Researcher: The target is a transcriptional regulator, with this sequence: MFKTDAIKYFGNLTKLAEAAGVKLPSASAWGDLIPERRAARLDRVTNGALRYDPVLYQRHNDTRG

The starting nanobody, numbered sequentially along its chain, is: EVQLVESGGGLVQPGGSLRLSCAASGFDFEYFSLSWVRQAPGKGLEWIGRIYYGDYTEYNPSLKSLVTISRDNSKNTLYLQMNSLRAEDTATYYCARDDYDGDEYYEGLEGLKYWGQGTTVTVSS

Computed backbone of the complex, before any changes:
Amino acid sequence: MFKTDAIKYFGNLTKLAEAAGVKLPSASAWGDLIPERRAARLDRVTNGALRYDPVLYQRHNDTRG
Amino acid sequence: EVQLVESGGGLVQPGGSLRLSCAASGFDFEYFSLSWVRQAPGKGLEWIGRIYYGDYTEYNPSLKSLVTISRDNSKNTLYLQMNSLRAEDTATYYCARDDYDGDEYYEGLEGLKYWGQGTTVTVSS
Repeated sequence: MFKTDAIKYFGNLTKLAEAAGVKLPSASAWGDLIPERRAARLDRVTNGALRYDPVLYQRHNDTRG
Repeated sequence: EVQLVESGGGLVQPGGSLRLSCAASGFDFEYFSLSWVRQAPGKGLEWIGRIYYGDYTEYNPSLKSLVTISRDNSKNTLYLQMNSLRAEDTATYYCARDDYDGDEYYEGLEGLKYWGQGTTVTVSS
């Protein structure tokens, strides 16, 4: 789950942080991907509108460009 | 692609002030946290502080009285204001973007993935 896609869905980072069950500074510090546990929660709370994709969280996805 | 470019380094006298800039591109600058980090000659990396979405800031407690971090989201630019500079503040200064993948807040270096090239500050009389 990309951070930018989740921000577009919720409209701002504050609403994303609330839906993910984290403090705003934690959501602000996230990189390009939302942490996997939070992505799974967001898929559930949005009824699949934001889809958790486990392929994005495979250890090979941490390779630098 | 993520790019960070520091500028504003140079020679400054003890007791002086300096403002460093970090020009950012390749990401939605406002929604990400950024840090300043420094490395004195022959020393390890020292985390200076972080700015979050909404301009909330946190600082290394040992540096808190000396530095102020700010940003201008309209210019995609991060700033480090340093005051009362001393010889021990001589270092290369880096900006870095967090790529934190945890649930809990971090202080320090552990979430930093994208780094600028650094700008050198020399404090000498």

Modeller: All structures and effects on binding discussed here are computed, not measured.

Researcher: The first round makes Y31W and Y52S in the binder. Tyr31 in CDR1 has a backbone hydrogen bond with target Lys3 and touches Ile7 and Leu13, while Tyr52 in CDR2 rests on target Pro25 and Ser28. What happens?

Modeller: The variant ranks worse than the start and is dropped. It has no reliable pose, so new contacts are unknown. Serine may cover too little surface, or tryptophan may be too bulky.

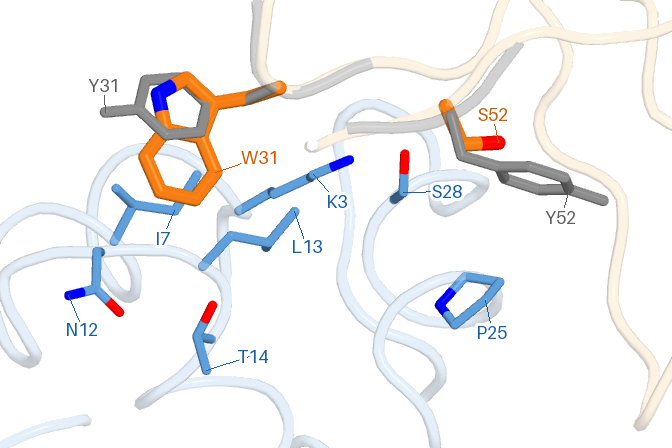
Y31W and Y52S overlaid on the earlier pose near target Ile7, Leu13 and Pro25, with old side chains gray, new ones orange and target residues blue. Throughout, dashed lines are the polar contacts of just the one model drawn; the text counts only contacts that most of the models share.

Researcher: What about E107D and E110Y in CDR3, where neither glutamate has a steady target contact?

Modeller: The ranking is about level, so the start stays. Neither new residue engages the target consistently, which probably explains the indifference.

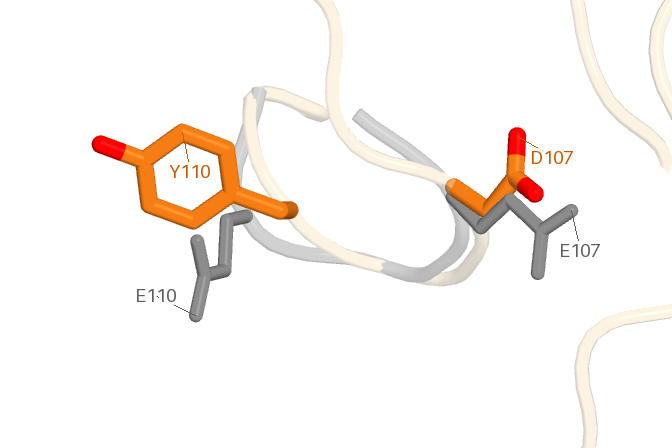
E107D and E110Y, with no target residue near enough to draw.

Researcher: Next come Y31Q and Y106P. Tyr31 lies against target Ile7 and Leu13, and Tyr106 in CDR3 has no regular partner.

Modeller: Together they are predicted to improve binding greatly, and both carry forward. Gln31 keeps the contacts with target Lys3 and Ile7 but leaves Leu13. Pro106 meets target Ala29, and binder Asp103 and Glu104 gain backbone hydrogen bonds with target Ser26. Proline restricts the backbone and may settle the loop against this helix, though neither replacement is isolated.

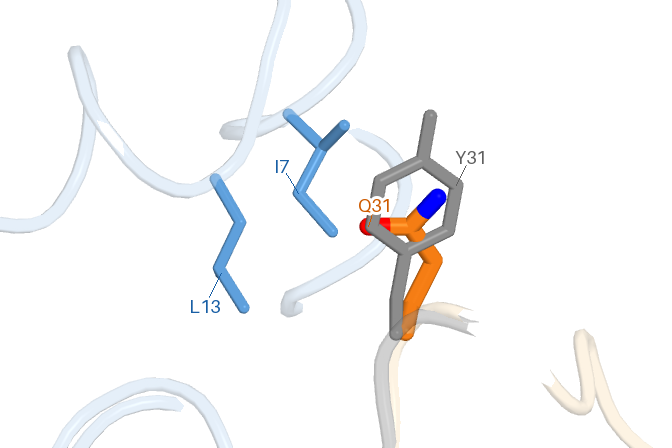
Y31Q beside target Ile7 and Leu13.

Researcher: And Q31Y with D98I and Y105I in CDR3? The outgoing residues touch target Ile7, Ala29 and Pro25, respectively.

Modeller: This scores above the best design so far, and all three are kept. Each position retains its partners. Binder Ser33 trades its contact with target Ala29 for more hydrogen bonding to Ser28, and binder Asp99 comes near the like charge of target Asp32. Isoleucine plausibly suits alanine's methyl group better than aspartate does, but the gain belongs to the whole set.

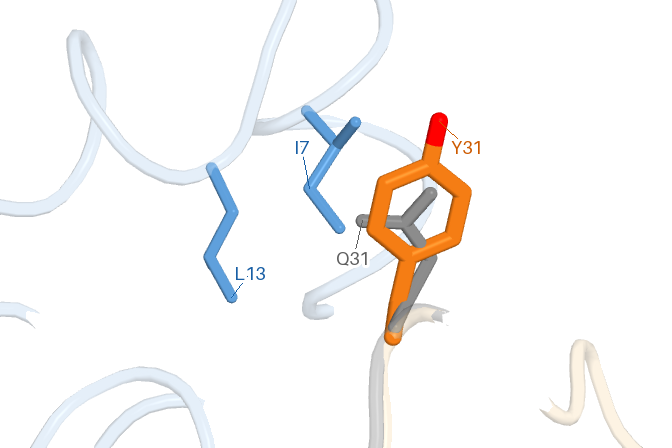
Q31Y beside target Ile7 and Leu13.

Researcher: How do S33F and I98L fare? Ser33 in CDR1 hydrogen-bonds to target Ser28 through both backbone and side chain, and Ile98 sits on target Ala29.

Modeller: They rank worse and are set aside. Phe33 lies against target Pro25, Ser28 and Ala29 without those bonds, while Leu98 still reaches Ala29. Binder Tyr53 also loses its bond to target Ser28, and binder Pro106 its packing. The ring may wedge the surfaces apart.

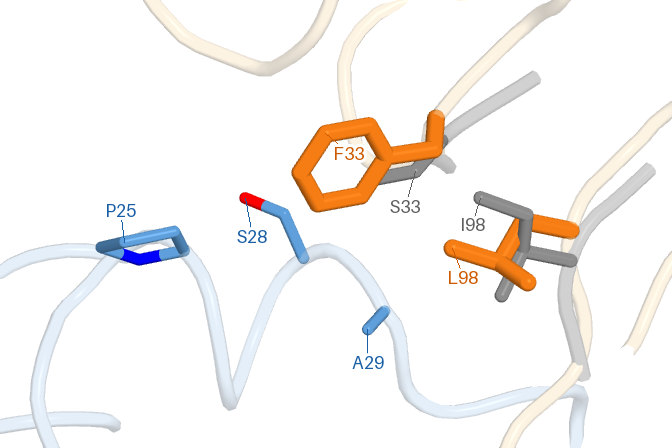
S33F and I98L with target Pro25, Ser28 and Ala29.

Researcher: Consider F32Y, R97L and I98P. Phe32 in CDR1 contacts target Lys3, Gly31 and Asp32, Arg97 in CDR3 forms a salt bridge with that aspartate, and Ile98 touches target Ala29.

Modeller: The variant scores far below the best design so far and cannot be placed with confidence. Leucine cannot form the salt bridge, and proline could distort the base of CDR3, so there are several possible causes.

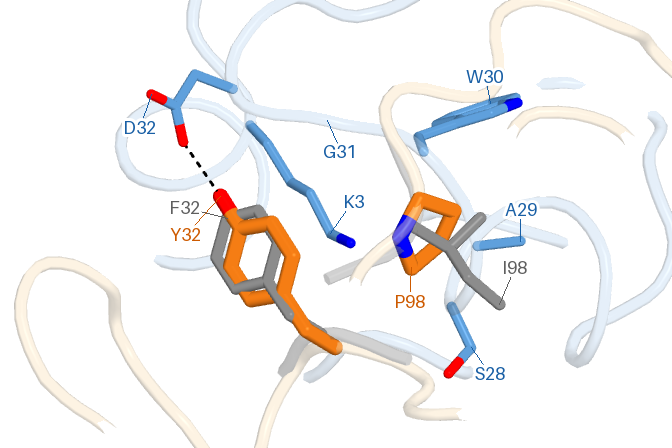
F32Y and I98P near target Lys3, Ala29, Gly31 and Asp32.

Researcher: What of Y31Q with Y100I? Tyr31 contacts target Lys3 and Ile7, and Tyr100 in CDR3 rests on target Ala29, their backbones hydrogen-bonded.

Modeller: This pair ranks better and becomes the best design so far. Gln31 and Ile100 keep the same contacts, so those don't explain the gain. A compact, branched side chain at 100 may fit the loop better.

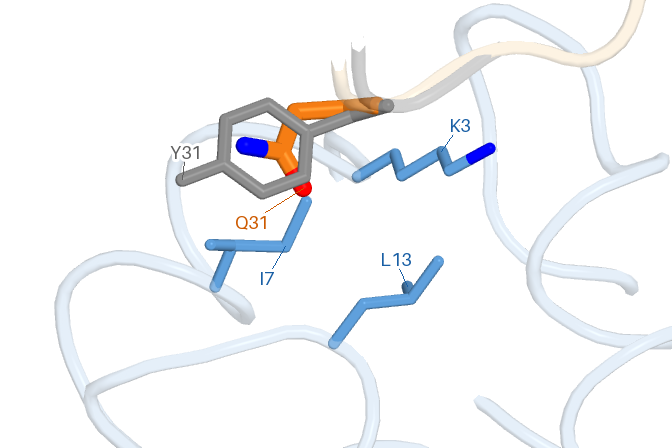
Y31Q with target Lys3, Ile7 and Leu13.

Researcher: Then S33E and D99R? Ser33 bonds to target Ser28, while Asp99 in CDR3 lies on target Gly31, close to the negative Asp32.

Modeller: They are predicted to impair binding severely, and no dependable pose emerges. Arginine looks attractive beside an aspartate, but any benefit may be outweighed by its length, or by forcing glutamate into serine's small space.

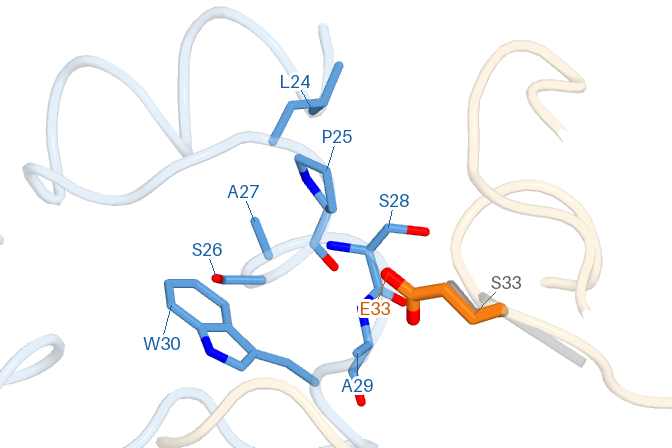
S33E overlaid on the earlier pose near target Pro25, Ser28 and Ala29.

Researcher: How about Y53R and G102V? Tyr53 in CDR2 covers target Leu13 and Leu24 and has a backbone hydrogen bond with Ser28. Gly102 in CDR3 has one with target Trp30.

Modeller: The result ranks far worse, with its placement uncertain. Arginine would bring charge to a greasy patch, and valine may resist a backbone shape that glycine adopts easily. Either could be responsible.

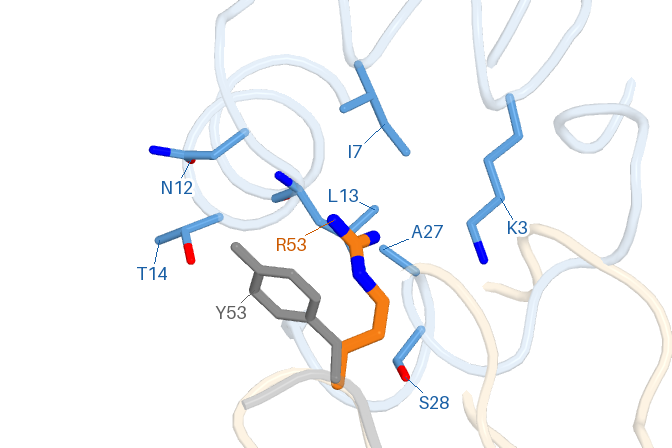
Y53R overlaid on the earlier pose near target Leu13 and Ser28.

Researcher: Take F32G and D101T. Phe32 spans target Lys3, Gly31 and Asp32, whereas Asp101 in CDR3 only grazes target Pro35 and Glu36.

Modeller: That scores far below the best design so far. Gly32 makes a backbone hydrogen bond with target Ser28 but supplies none of the ring's packing, and Thr101 just brushes target Pro35. Losing the ring seems the likelier cause.

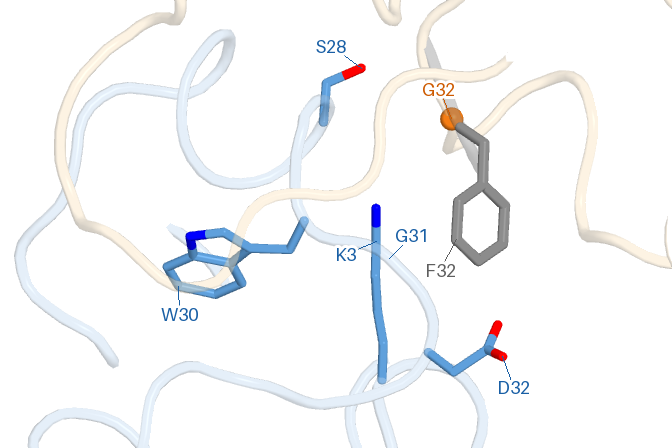
F32G with target Lys3, Ser28, Gly31 and Asp32.

Researcher: What do S33R and D101S do, given Ser33's bonds to target Ser28 and Asp101's faint contact with target Pro35 and Glu36?

Modeller: They are predicted to impair binding greatly. The pose is too uncertain to read contacts from, but crowding by arginine would agree with the phenylalanine and glutamate results at 33.

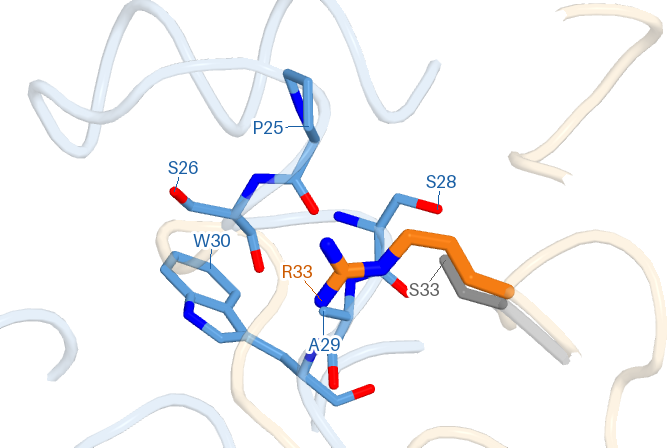
S33R overlaid on the earlier pose near target Pro25, Ser28 and Ala29.

Researcher: And F32M with S33A? These replace the ring lying on target Lys3, Gly31 and Asp32, and the hydroxyl bonded to target Ser28.

Modeller: The pair ranks worse. Met32 reaches target Lys3 and Gly31 but misses Asp32. Ala33 keeps the backbone bond to target Ser28 and touches Ala29, yet loses the side-chain bonds. Small size alone may be insufficient at 33, though methionine could also account for the drop.

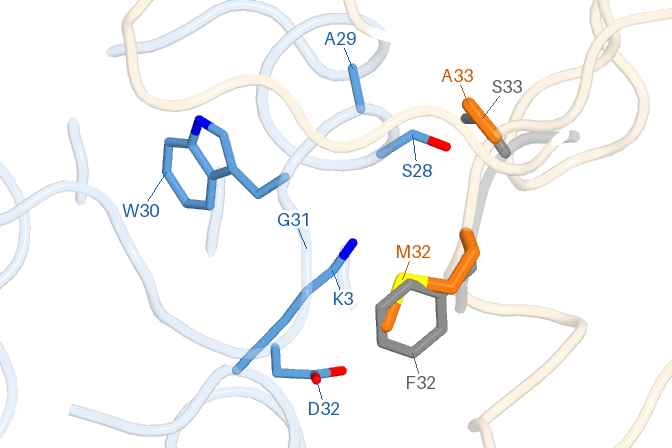
F32M and S33A near target Lys3, Ser28, Gly31 and Asp32.

Researcher: Next are I100Y and E110Y. Ile100 has packing and a backbone bond with target Ala29, and Glu110 has no lasting contact.

Modeller: This scores below the best design so far, although Tyr100 keeps both interactions and Tyr110 finds no steady partner. Since E110Y appears in an earlier neutral pair, the result suggests a preference for isoleucine at 100, which the contacts leave unexplained.

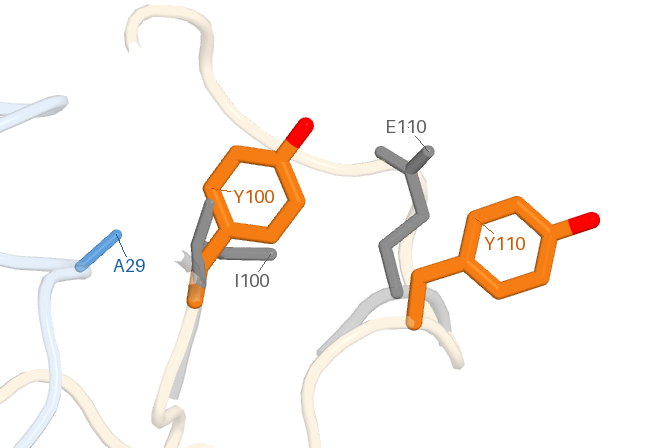
I100Y and E110Y, with target Ala29.

Researcher: What follows from D28S, I98A and I100V? Binder Asp28 in CDR1 skims target Thr4, and both isoleucines lean on target Ala29.

Modeller: The set is predicted to impair binding. All three positions keep their partners, and binder Asp103 picks up target Val22. Binder Ser33, however, loses its side-chain bonds to target Ser28 and touches Ala29 instead. Smaller side chains may let the loops shift on the helix.

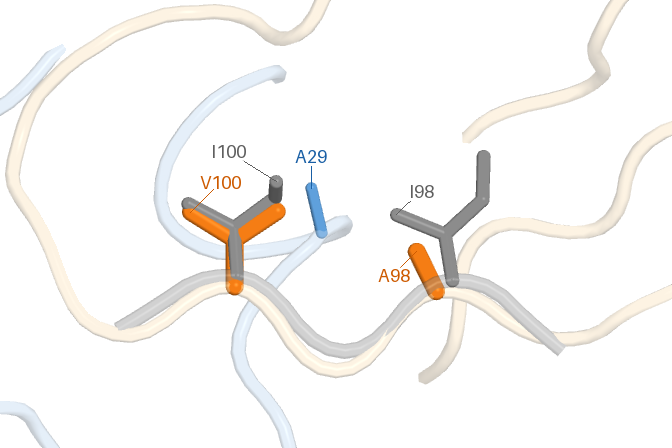
I100V and I98A beside target Ala29.

Researcher: Now S33L, D101E and G102Y. Ser33 bonds to target Ser28, Asp101 lightly meets target Pro35 and Glu36, and Gly102 bonds to target Trp30.

Modeller: These rank far worse. Binder Leu33 touches target Ala29 but keeps only the backbone bond to Ser28. Glu101 reaches the target's own Leu33, and Tyr102 merely grazes target Trp30 and Pro35. Binder Ile100 loses its backbone bond and Pro106 its packing, suggesting that added bulk displaces CDR3.

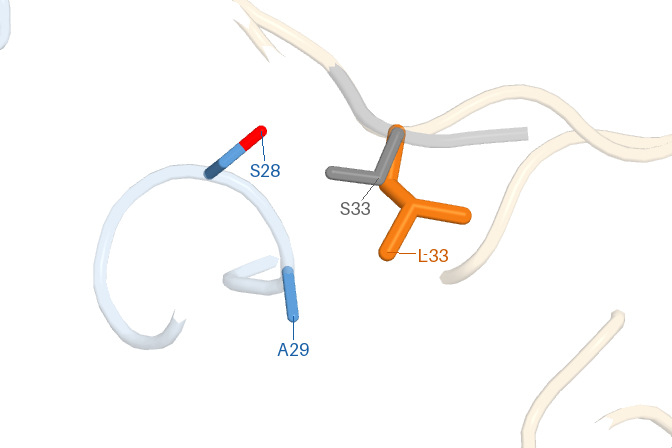
S33L beside target Ser28 and Ala29.

Researcher: How do D99W and I100L compare? Asp99 sits against target Gly31 near Asp32, and Ile100 against target Ala29.

Modeller: They score far below the best design so far, without a trustworthy pose. Tryptophan may be too large for such a close approach to the target's backbone, and leucine's different branching could contribute.

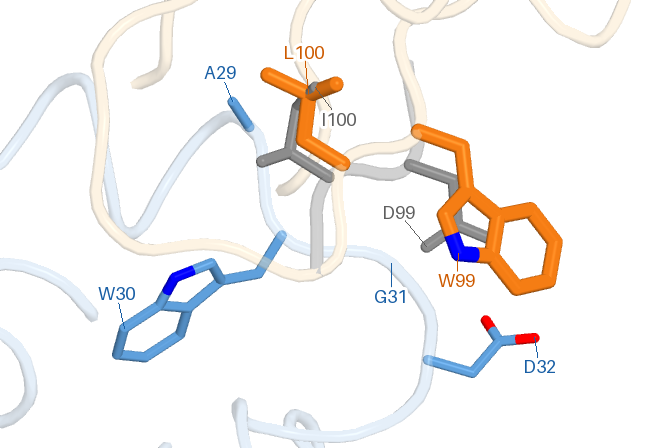
D99W and I100L near target Ala29, Gly31 and Asp32.

Researcher: What about F32Y and R97Q? Phe32 touches target Lys3, Gly31 and Asp32, and Arg97 pairs with that aspartate's charge.

Modeller: The variant ranks far worse. Tyr32 stays on target Gly31 and hydrogen-bonds to Asp32 but leaves Lys3, while Gln97 has no stable partner. The new bond probably cannot make up for the salt bridge. Both rounds that remove Arg97 also include F32Y, however, so their effects remain entangled.

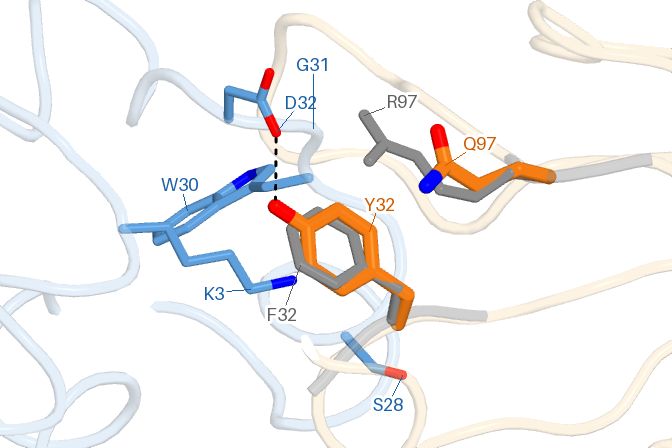
F32Y and R97Q with target Lys3, Gly31 and Asp32.

Researcher: And D99I with E104S? Asp99 contacts target Gly31 beside Asp32, and Glu104 in CDR3 just reaches target Ser26.

Modeller: They are predicted to impair binding sharply. Ile99 still meets target Gly31, Ser104 has a backbone bond with target Ser26, and binder Phe32 adds target Trp30, but binder Ile98 comes off target Ala29. These shifts hardly explain so large a drop. Asp99 may support the loop's shape despite the nearby like charge.

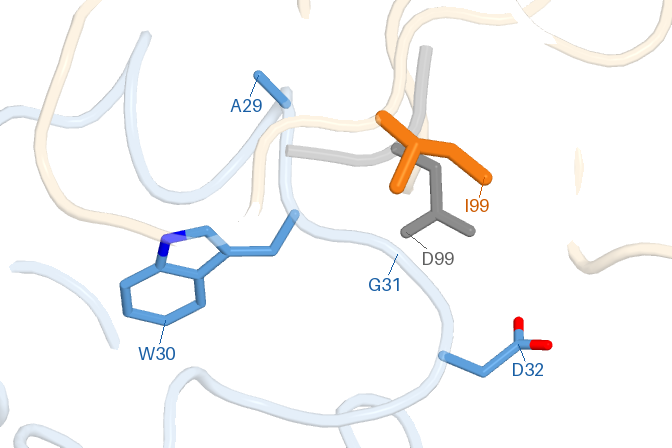
D99I near target Ala29, Trp30, Gly31 and Asp32.

Researcher: What happens with D28T and I98Y, where Asp28 brushes target Thr4 and Ile98 rests on target Ala29?

Modeller: This ranks worse. Thr28 and Tyr98 keep those contacts, binder Ser33 gains packing and a hydrogen bond with target Ala29, and binder Asp103 reaches target Val22. The added contacts don't account for the result, though a ring at 98 may fit less comfortably than isoleucine.

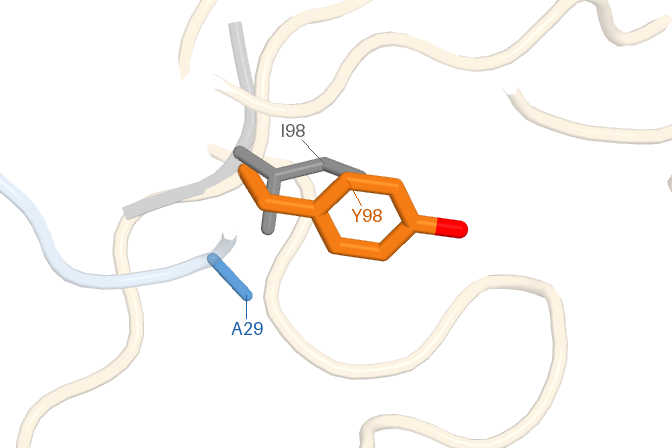
I98Y beside target Ala29.

Researcher: Which design ranks best overall?

Modeller: The one from the seventh round: EVQLVESGGGLVQPGGSLRLSCAASGFDFEQFSLSWVRQAPGKGLEWIGRIYYGDYTEYNPSLKSLVTISRDNSKNTLYLQMNSLRAEDTATYYCARIDIDGDEIPEGLEGLKYWGQGTTVTVSS

It carries Y31Q, D98I, Y100I, Y105I and Y106P, scores far above the start and has a confidently predicted interface.

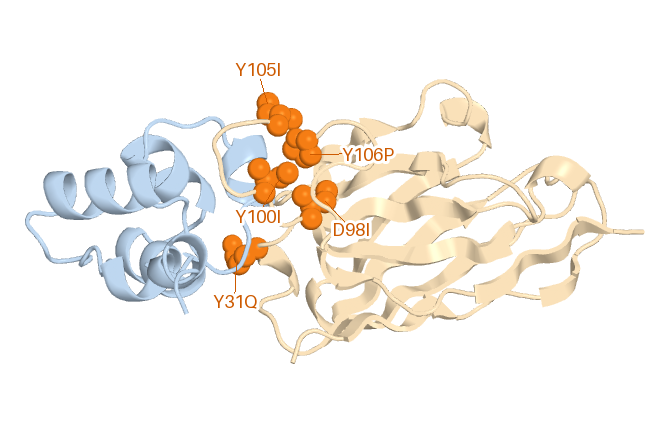
The final complex, with the target pale blue, the binder pale orange and side chains that differ from the start as orange spheres.

Researcher: What does this target want from a binder?

Modeller: The predictions favor a close fit along the target from Pro25 to Asp32, although preferences at single positions are inferred from combined replacements. At the center, binder Ser33 offers a small hydroxyl side chain to target Ser28. Compact nonpolar residues lie nearby, with Ile98, Ile100 and Pro106 on target Ala29 and Ile105 on target Pro25.

The binder's aromatic rings cover the flanks: Phe32 on target Lys3, Gly31 and Asp32, Tyr52 on target Pro25 and Ser28, and Tyr53 on target Leu13 and Leu24. Gln31 meets target Lys3 and Ile7. Opposite charges pair Arg97 with target Asp32, and Asp103, which is never varied, with target Arg37 and Arg38.

The predictions also favor keeping binder Gly102, with its backbone bond to target Trp30, and binder Asp99, despite its apparent charge conflict. They disfavor variants that put bulk or charge at binder position 33, enlarge 102, strip the flanking rings or give up the Arg97 salt bridge.